Researcher: The target is a thymidylate kinase-like domain-containing protein.

Target sequence: MSRLIIGLEGHDGTGKSATAKEVAKLLGGDVFFSDDETKKRRQAVYKDKSLSVKQQLNAVEEIYRLESERFESELGDKDIIIFDRTFVSHSVEENVKDSLENNKPSYKAGYFPDGVVKPVIIFQVIIPEEERNRRVEVRGEELSKRDEKLRDNHEYREALELERAKQGCVTLNLRLRDPETCALRVLQSLLGSKLVEPLSINLK

Starting minibinder: SLDKDVPYLLVNKDGVTVPWFDDDDDLSAEIVDPDSSVTVNANGDTYTVEVEEIGDSYEITILDEDGDVISTVIVDLN

Backbone model:
């Protein structure tokens, strides 16, 4: 009856997607990814100068609702799902921008809009800065000069990590690089929190 | 947390995952595909986990190092 929906968050280059796939293998689950069209729609909202801040936030929340409808259409009959990024990706960035501008946070802790899927647990994946930078370089993603400076800023990155913890993400420090070992750390946390209950075999 | 002296099974639509904690309390696991087997060495104890798909069920057999059956469990996938 109850589905297990978990989320993974973290900076680009932390191996979230590979870890998510390995967790799915361990549990017989499925990974839900944001698609490129949805990402482009969110970016278009952020760049639309005709919108007030409130209008931008409402528009992004609606985009997440539509993404949640796509999730239900594609994976709604599945028992175990791993979200590769959640609404927390957006709410954390907004709250950190608010803090840097000395404004009130846009989102209170734990907020998910009505109609947006909220995982029962969300992990943030952290790896050493040198390894993250190497993985980002291999992927070849291009950022604007301003966004690149902000994302590579140590203080900004730490603010994002702190805000993810405030939003309720469980922090995983994954020193090991292979996705199978990273997924075992996720499974270990799921077992410890009793979100996953194995069948025990009595040997005598 | 898992008891180190008892094998545990995570049964799912794609097979059986066999987790255990090692002596350093780090989690390990093996995945056993349907109609397959895997030998697990958990903290010096060796078991073979065999999974046979029979209809809508798995028959899961645990064997000791000598190949003797320790336990058999039938799990309905529905």
């Amino acid at each position: 009856m109850s589905r297990l929906i978990i989320g993974l968050e973290g900076h680009d280059g932390t191996g979230k997607s590979a870890t998510a796939k390995e967790v799915a293998k361990l549990l017989g689950g499925d990974v839900f990814f944001s698609d490129d069209e949805t990402k482009k729609r969110r970016q278009a909202v952020y760049k639309d100068k005709s919108l007030s801040v409130k209008q931008q936030l409402n528009a992004v929340e609606e985009i997440y609702r539509l993404e949640s409808e796509r999730f239900e259409s594609e994976l709604g009959d599945k028992d175990i799902i791993i979200f590769d990024r959640t609404f927390v990706s957006h709410s954390v960035e907004e709250n950190v921008k608010d803090s840097l501008e000395n404004n009130k946070p846009s989102y209170k802790a734990g907020y998910f809009p009505d109609g947006v899927v909220k995982p029962v647990i969300i992990f943030q994946v952290i790896i050493p800065e040198e390894e993250r930078n190497r993985r980002v370089e291999v992927r070849g993603e291009e950022l604007s000069k301003r966004d690149e400076k902000l994302r590579d800023n140590h203080e900004y990155r730490e603010a994002l990590e702190l805000e993810r913890a405030k939003q309720g993400c469980v922090t995983l420090n994954l020193r090991l690089r292979d996705p199978e070992t990273c997924a075992l750390r996720v499974l270990q946390s799921l077992l410890g929190s009793k979100l996953v209950e194995p069948l025990s075999i009595n040997l005598k | 947390s898992l008891d180190k002296d008892v094998p545990y099974l995570l049964v799912n639509k794609d097979g059986v995952t066999v987790p255990w904690f090692d002596d350093d309390d780090d989690l390990s696991a093996e995945i056993v595909d349907p109609d397959s087997s895997v030998t697990v060495n958990a903290n010096g104890d060796t078991y073979t986990v065999e999974v046979e798909e029979i209809g809508d069920s798995y028959e899961i057999t645990i064997l000791d190092e000598d190949g003797d059956v320790i336990s058999t469990v039938i799990v309905d996938l529905n």

Nothing here has been measured: the structures and all effects on binding are a model's predictions.

The first step combines I70L and V73F. What happens?

Modeller: In the starting binder, I70 rests against the target's L203 and V73 against its I201. The pair is expected to reduce affinity. L70 still meets L203, and F73 spreads over target L199 and I201. The ring may be too bulky here, though either change could be responsible.

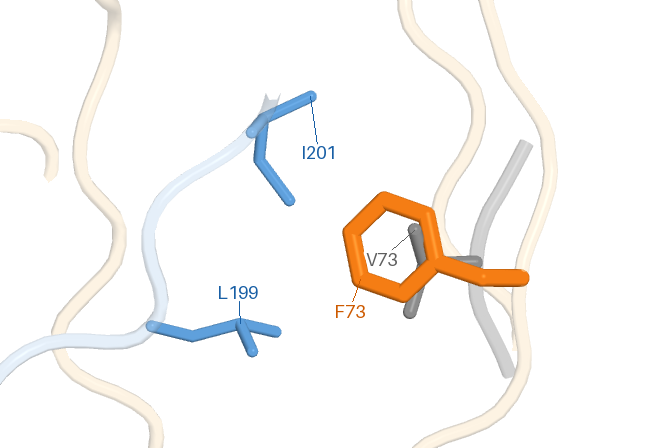
V73F beside target L199 and I201, with the old side chain gray, the new one orange and target residues blue. Only one of the repeated predictions is pictured each time, with dashes for its possible hydrogen bonds; the text follows the consensus of the predictions, so the two can differ.

Researcher: Back to the parent, the best design so far. What about V6W with L10F?

Modeller: V6 grazes target S200 and I201, while L10 lies against L187, V196 and P198. This variant is expected to be a much weaker binder. W6 reaches target L203, and F10 adds L191 to the leucine's partners. The added contacts don't explain the loss, but large rings may crowd the binder's first strand where it pairs with the target.

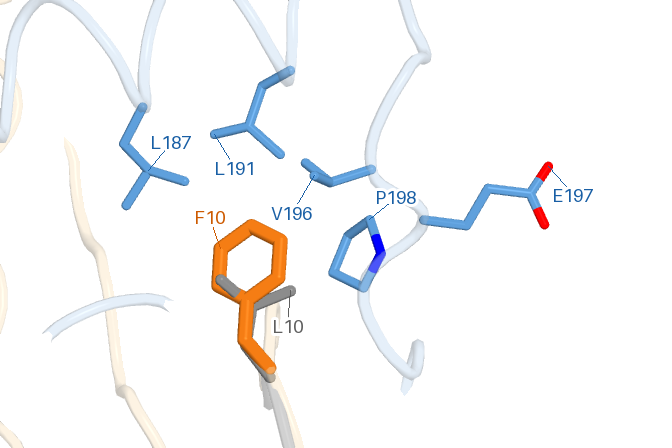
L10F among target L187, L191, V196, E197 and P198.

Researcher: And P7I with L27F?

Modeller: Binder P7 makes a backbone hydrogen bond with target I201 and touches L203. Binder L27 sits on the target helix bearing L184, L187, Q188 and L191. Together the changes are predicted to boost binding, so this becomes the parent.

Both new residues keep those partners. Binder D5 gains a backbone bond to target L203 and contact with K204, and binder L2 reaches L191, although I70 and V73 lose their contacts. Isoleucine suits a strand better than proline, which lacks a backbone NH, and phenylalanine offers the helix more nonpolar surface. Either could supply the gain.

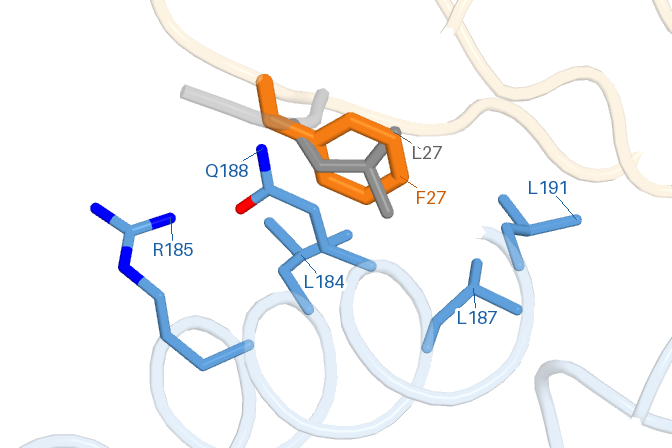
L27F against target L184, R185, L187, Q188 and L191.

Researcher: How do Y8F and F27Y fare?

Modeller: Y8 covers target P198 and S200, and F27 occupies that helical patch. The variant comes out behind in the prediction. F8 keeps its partners, while Y27 hydrogen-bonds to target R185 and Q188 but leaves L187 and L191. Binder L2, L10 and P19 also lose L191. The new polar bonds may not repay the lost hydrophobic packing, though Y8F could contribute.

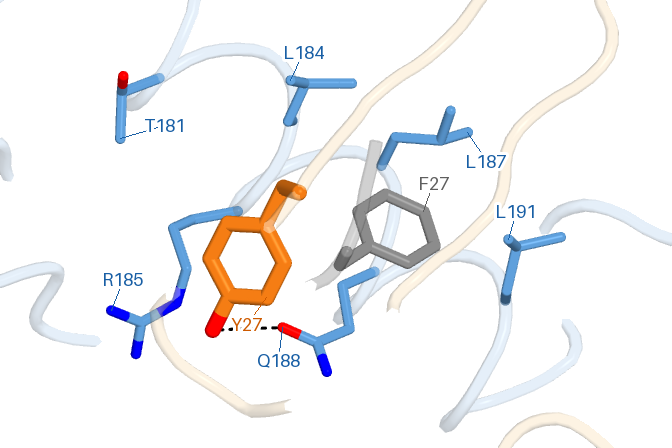
F27Y with target T181, L184, R185, L187, Q188 and L191.

Researcher: What does V73L do alone?

Modeller: V73 now only brushes target I201. Predicted affinity is essentially unchanged, and the parent stays. L73 settles against I201 while binder L9 loses it, so one contact seems to replace another.

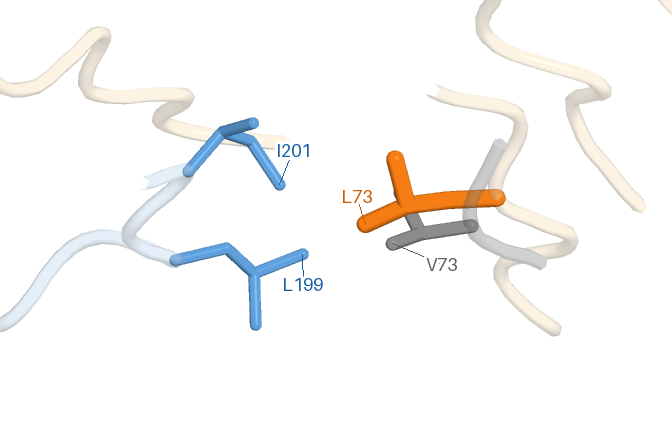
V73L near target L199 and I201.

Researcher: And N43Q?

Modeller: N43, in a binder loop, has only a faint contact with target K204. The change is expected to enhance affinity and is carried forward. Q43 is just as marginal against K204, while binder S71 gains contact with target I201. A small repositioning is possible, but the contacts offer no clear explanation.

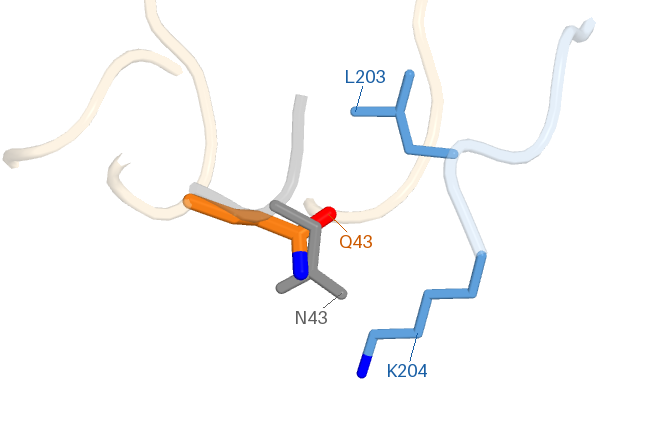
N43Q near target L203 and K204.

Researcher: Next, N12R with V73L?

Modeller: N12 nestles against the target's L27 and G28, and V73 skims L199 and I201. This is a far poorer predicted binder, with no reliable placement on the target. Since V73L was neutral in the previous parent, suspicion falls on the arginine, whose long, charged side chain may not fit where a compact amide does.

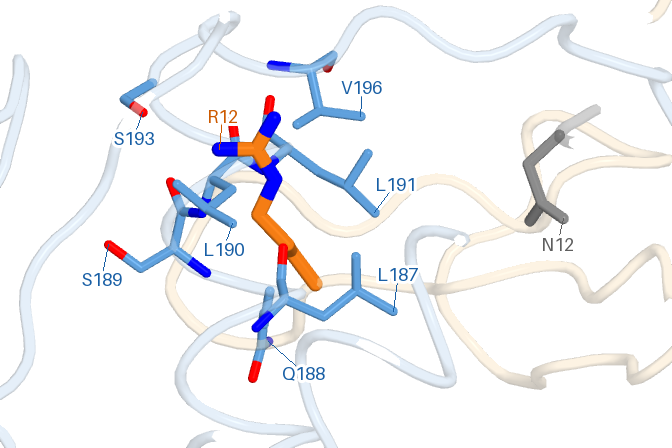
N12R overlaid on the parent's pose, with target L187, Q188, S189, L190, L191, S193 and V196.

Researcher: What about A29Q?

Modeller: A29 sits just within reach of target L26, L184 and L187. The change is predicted to diminish binding. Q29 presses on L26 and L184, binder N12 bonds to the backbone of L26, and binder K13 forms a salt bridge with target D30. However, binder F27 loses L187. A larger side chain among these leucines probably disturbs the packing around it.

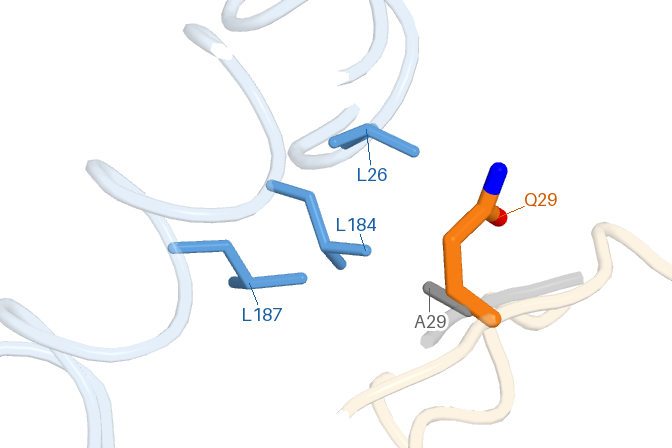
A29Q beside target L26, L184 and L187.

Researcher: Suppose the step is I7M with L9M?

Modeller: I7 and L9 make backbone bonds to target I201 and L199, and their side chains touch L203 and I201, respectively. The double methionine is expected to be a weaker binder. Those interactions persist, and binder I62, I70 and V73 pick up contacts, but L2 and L10 lose target L191 and S71 loses I201. Flexible methionines may hold the strand less firmly than branched residues do.

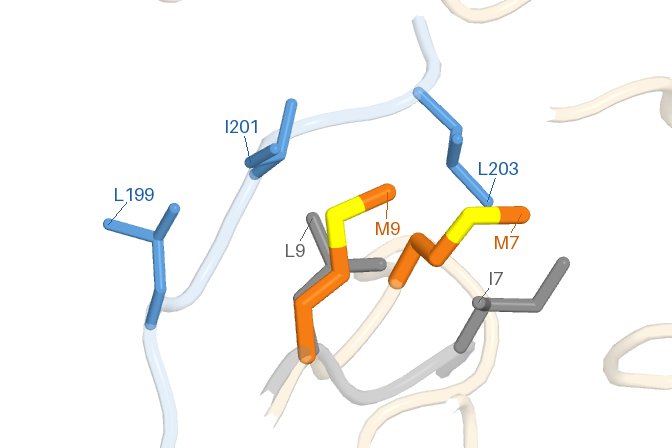
I7M and L9M along target L199, I201 and L203.

Researcher: And I7H with L9Q at the same positions?

Modeller: These replace the same residues facing target L203 and I201. The variant comes out far behind in the prediction, and its binding pose is uncertain. Polar side chains would have to give up water to lie against those hydrophobic residues, which plausibly undermines the strand pairing. Their separate effects are unknown.

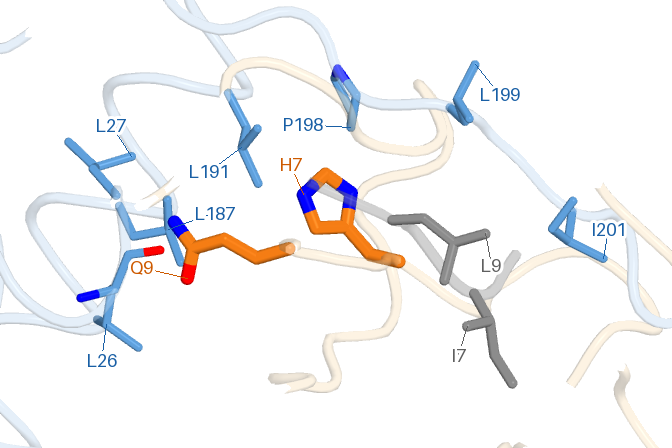
I7H and L9Q overlaid on the parent's pose, with target L26, L27, L187, L191, P198, L199 and I201.

Researcher: What does F21W give?

Modeller: F21 makes only glancing contact with target Q188 in this parent. Tryptophan is expected to reduce affinity. It leans more fully on Q188, and binder V6 gains target I201, but I62 and S71 both lose that residue. Accommodating the bigger ring may shift the binder at a cost elsewhere.

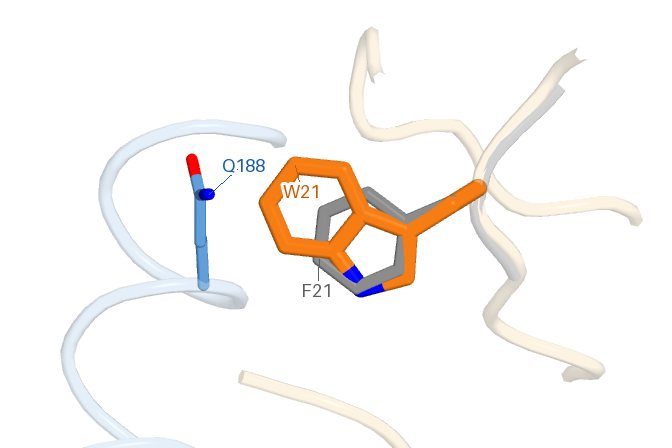
F21W next to target Q188.

Researcher: How about I7M with I62K?

Modeller: I7 touches target L203, and I62 lies against I201. The pair is predicted to diminish binding sharply. M7 keeps its backbone bond and contacts both residues, while K62 moves from I201 to L203. Binder Y47 loses L203 and S71 loses I201. A charge beside this nonpolar strand is a likely burden, although the methionine may share responsibility.

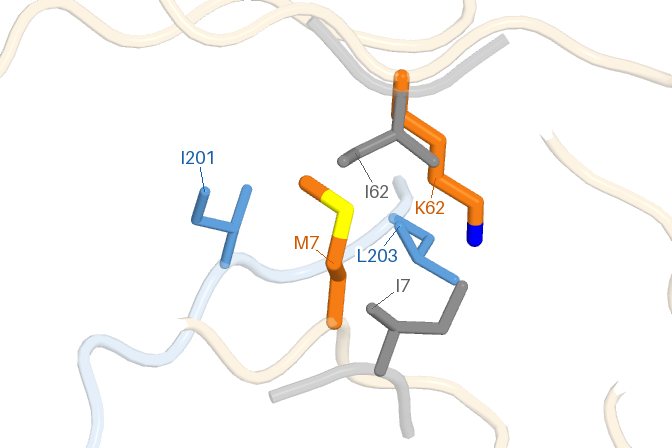
I7M and I62K beside target I201 and L203.

Researcher: And I7M with Q43N?

Modeller: I7 pairs with target I201 and touches L203, while Q43 just reaches K204. The result is a poorer predicted binder. M7 retains the isoleucine's interactions, but N43 has no consistent partner. Binder T17 loses its packing against target L26, and S71 loses I201. Undoing the favorable N43Q could account for this, so the methionine's own effect remains unsettled.

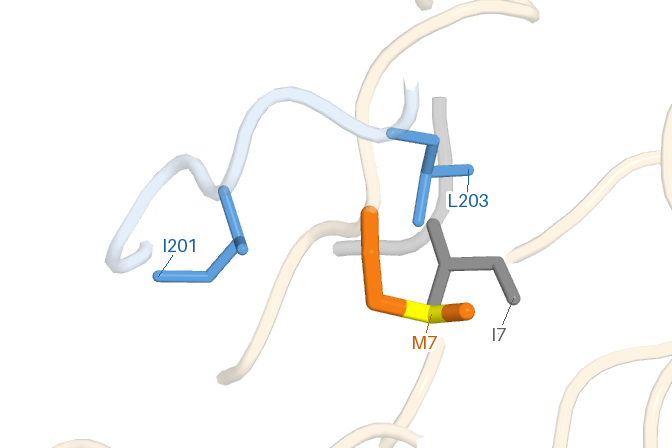
I7M with target I201 and L203.

Researcher: What happens with Y8I and S71I?

Modeller: Y8 lies over target P198 and S200, and S71 adjoins I201. This variant is expected to be a far weaker binder, and no dependable complex emerges. Aromatic rings often stack well on proline, so losing the tyrosine may matter. Isoleucine could also crowd the space that serine occupies.

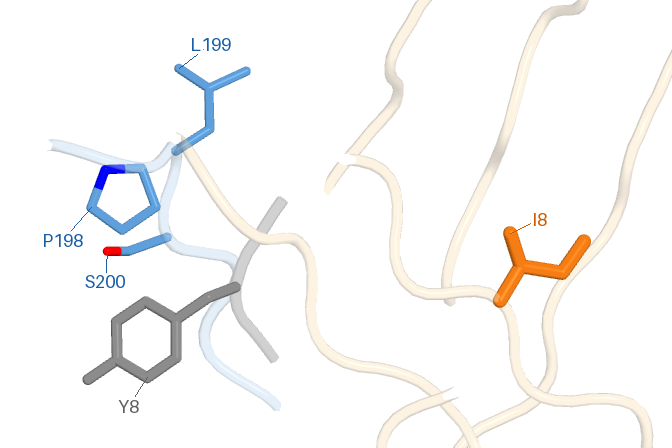
Y8I overlaid on the parent's pose, with target P198, L199 and S200.

Researcher: And S28Q?

Modeller: S28 hardly reaches target L184. The variant comes out about level in the prediction, so the parent is kept. Q28 is equally peripheral, which suggests that its extra length goes mostly into solvent.

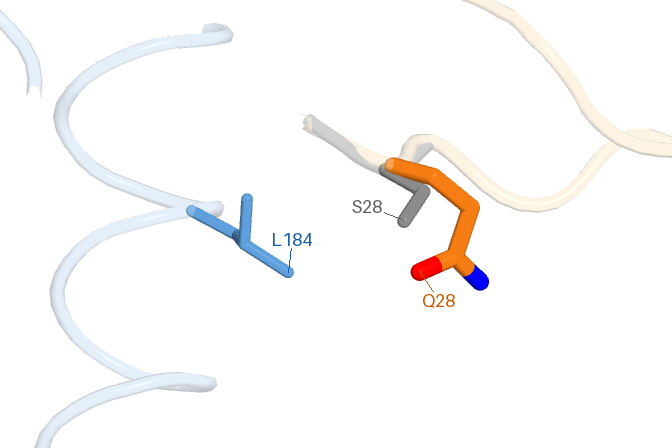
S28Q near target L184.

Researcher: What about L10M with I31F?

Modeller: L10 now contacts target L191, V196 and P198, and I31 meets K25 and L26. Predicted binding hardly changes, and neither change is kept. M10 trades P198 for the target's L27, while F31 leaves K25 and spans L26, L27 and G28. Binder N12 gives up G28 but gains target M1, I80 and a bond to the backbone of L27. This region appears to accept other hydrophobic arrangements, though opposing effects could be cancelling.

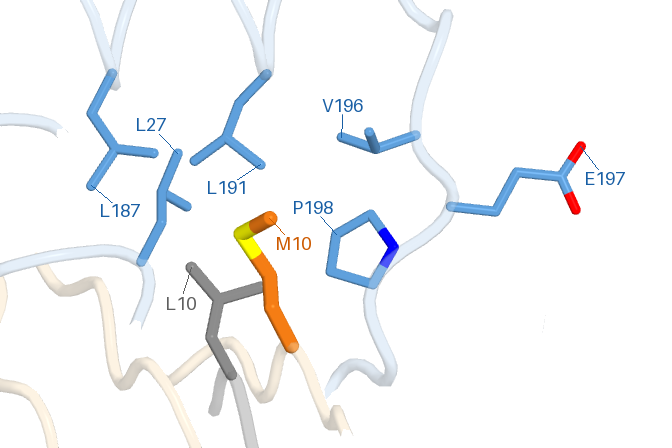
L10M among target L27, L187, L191, V196, E197 and P198.

Researcher: How do L2F and A29V do?

Modeller: L2 rests on target L191 and G192, and A29 lightly contacts L26, L184 and L187. The pair is expected to reduce affinity. F2 only grazes L191, V29 lodges against L184, and binder I62 and S71 lose target I201. Looser packing at position 2 could explain it, as could extra bulk at 29, which would agree with A29Q.

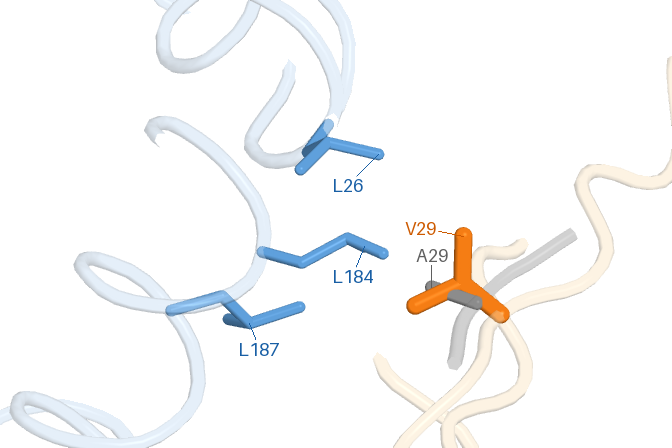
A29V beside target L26, L184 and L187.

Researcher: And L9V with F27Y?

Modeller: L9 bonds to the backbone of target L199 and touches I201, while F27 covers L184, L187, Q188 and L191. This step comes out well behind in the prediction. V9 keeps the bond and touches L199 and I201, and Y27 retains all the phenylalanine's partners. Yet binder L2 and L10 lose L191, as in the earlier step with F27Y, and T17 loses its packing on target L26. The hydroxyl may unsettle the fit around the helix, though the shorter valine could also cost something.

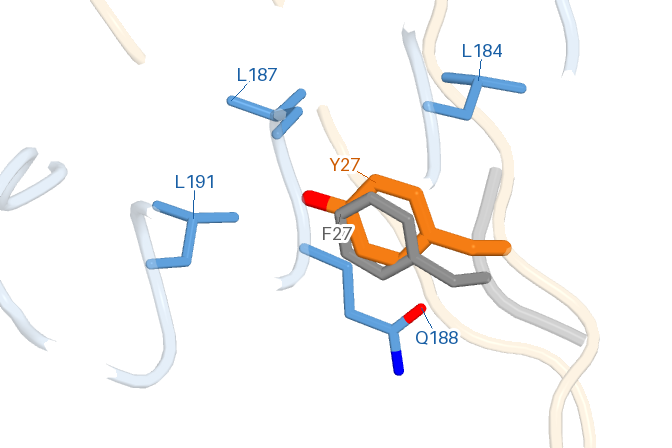
F27Y against target L184, L187, Q188 and L191.

Researcher: Which design is best overall?

Modeller: The one carrying P7I, L27F and N43Q. It is expected to be a much stronger binder than the start, and its interface is predicted with confidence.

Final sequence: SLDKDVIYLLVNKDGVTVPWFDDDDDFSAEIVDPDSSVTVNAQGDTYTVEVEEIGDSYEITILDEDGDVISTVIVDLN

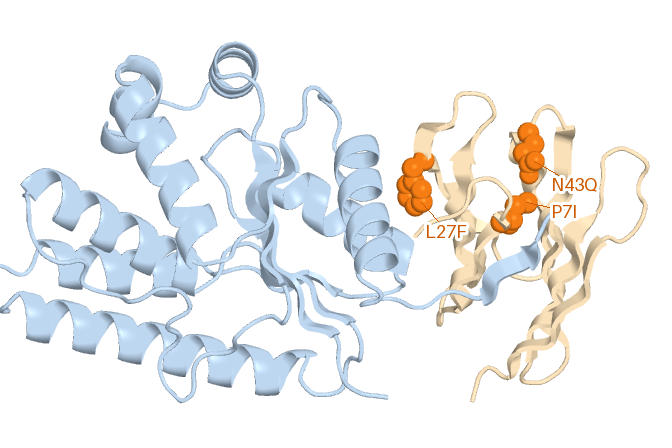
The final complex, with the target pale blue, the binder pale orange and side chains that differ from the start as orange spheres.

Researcher: So what does this target want from a binder?

Modeller: The predictions favor a strand that pairs with the target's L199 to L203, through backbone bonds from binder D5, I7 and L9, with D5 also forming a salt bridge to target K204. The preferred arrangement has branched hydrophobic residues at binder positions 7 and 9, tyrosine at 8 over target P198, and Y47, I62 and S71 supporting them around I201 and L203.

On the target's helix from L184 to L191, the predictions favor nonpolar cover from binder F27, L2, L10 and P19, with a small alanine at 29. Binder N12, T17 and I31 hold the target's K25 to G28. Glutamine is preferred to asparagine at binder position 43, for unclear reasons.

The predictions argue against added bulk at binder positions 21 and 29. With less certainty, because these changes came in pairs, they also disfavor polar or charged residues at 7, 9 and 62, methionine at 7, arginine at 12, tyrosine at 27 and large rings at 6 and 10. An extra contact often comes at the expense of existing packing, especially around target L191 and I201.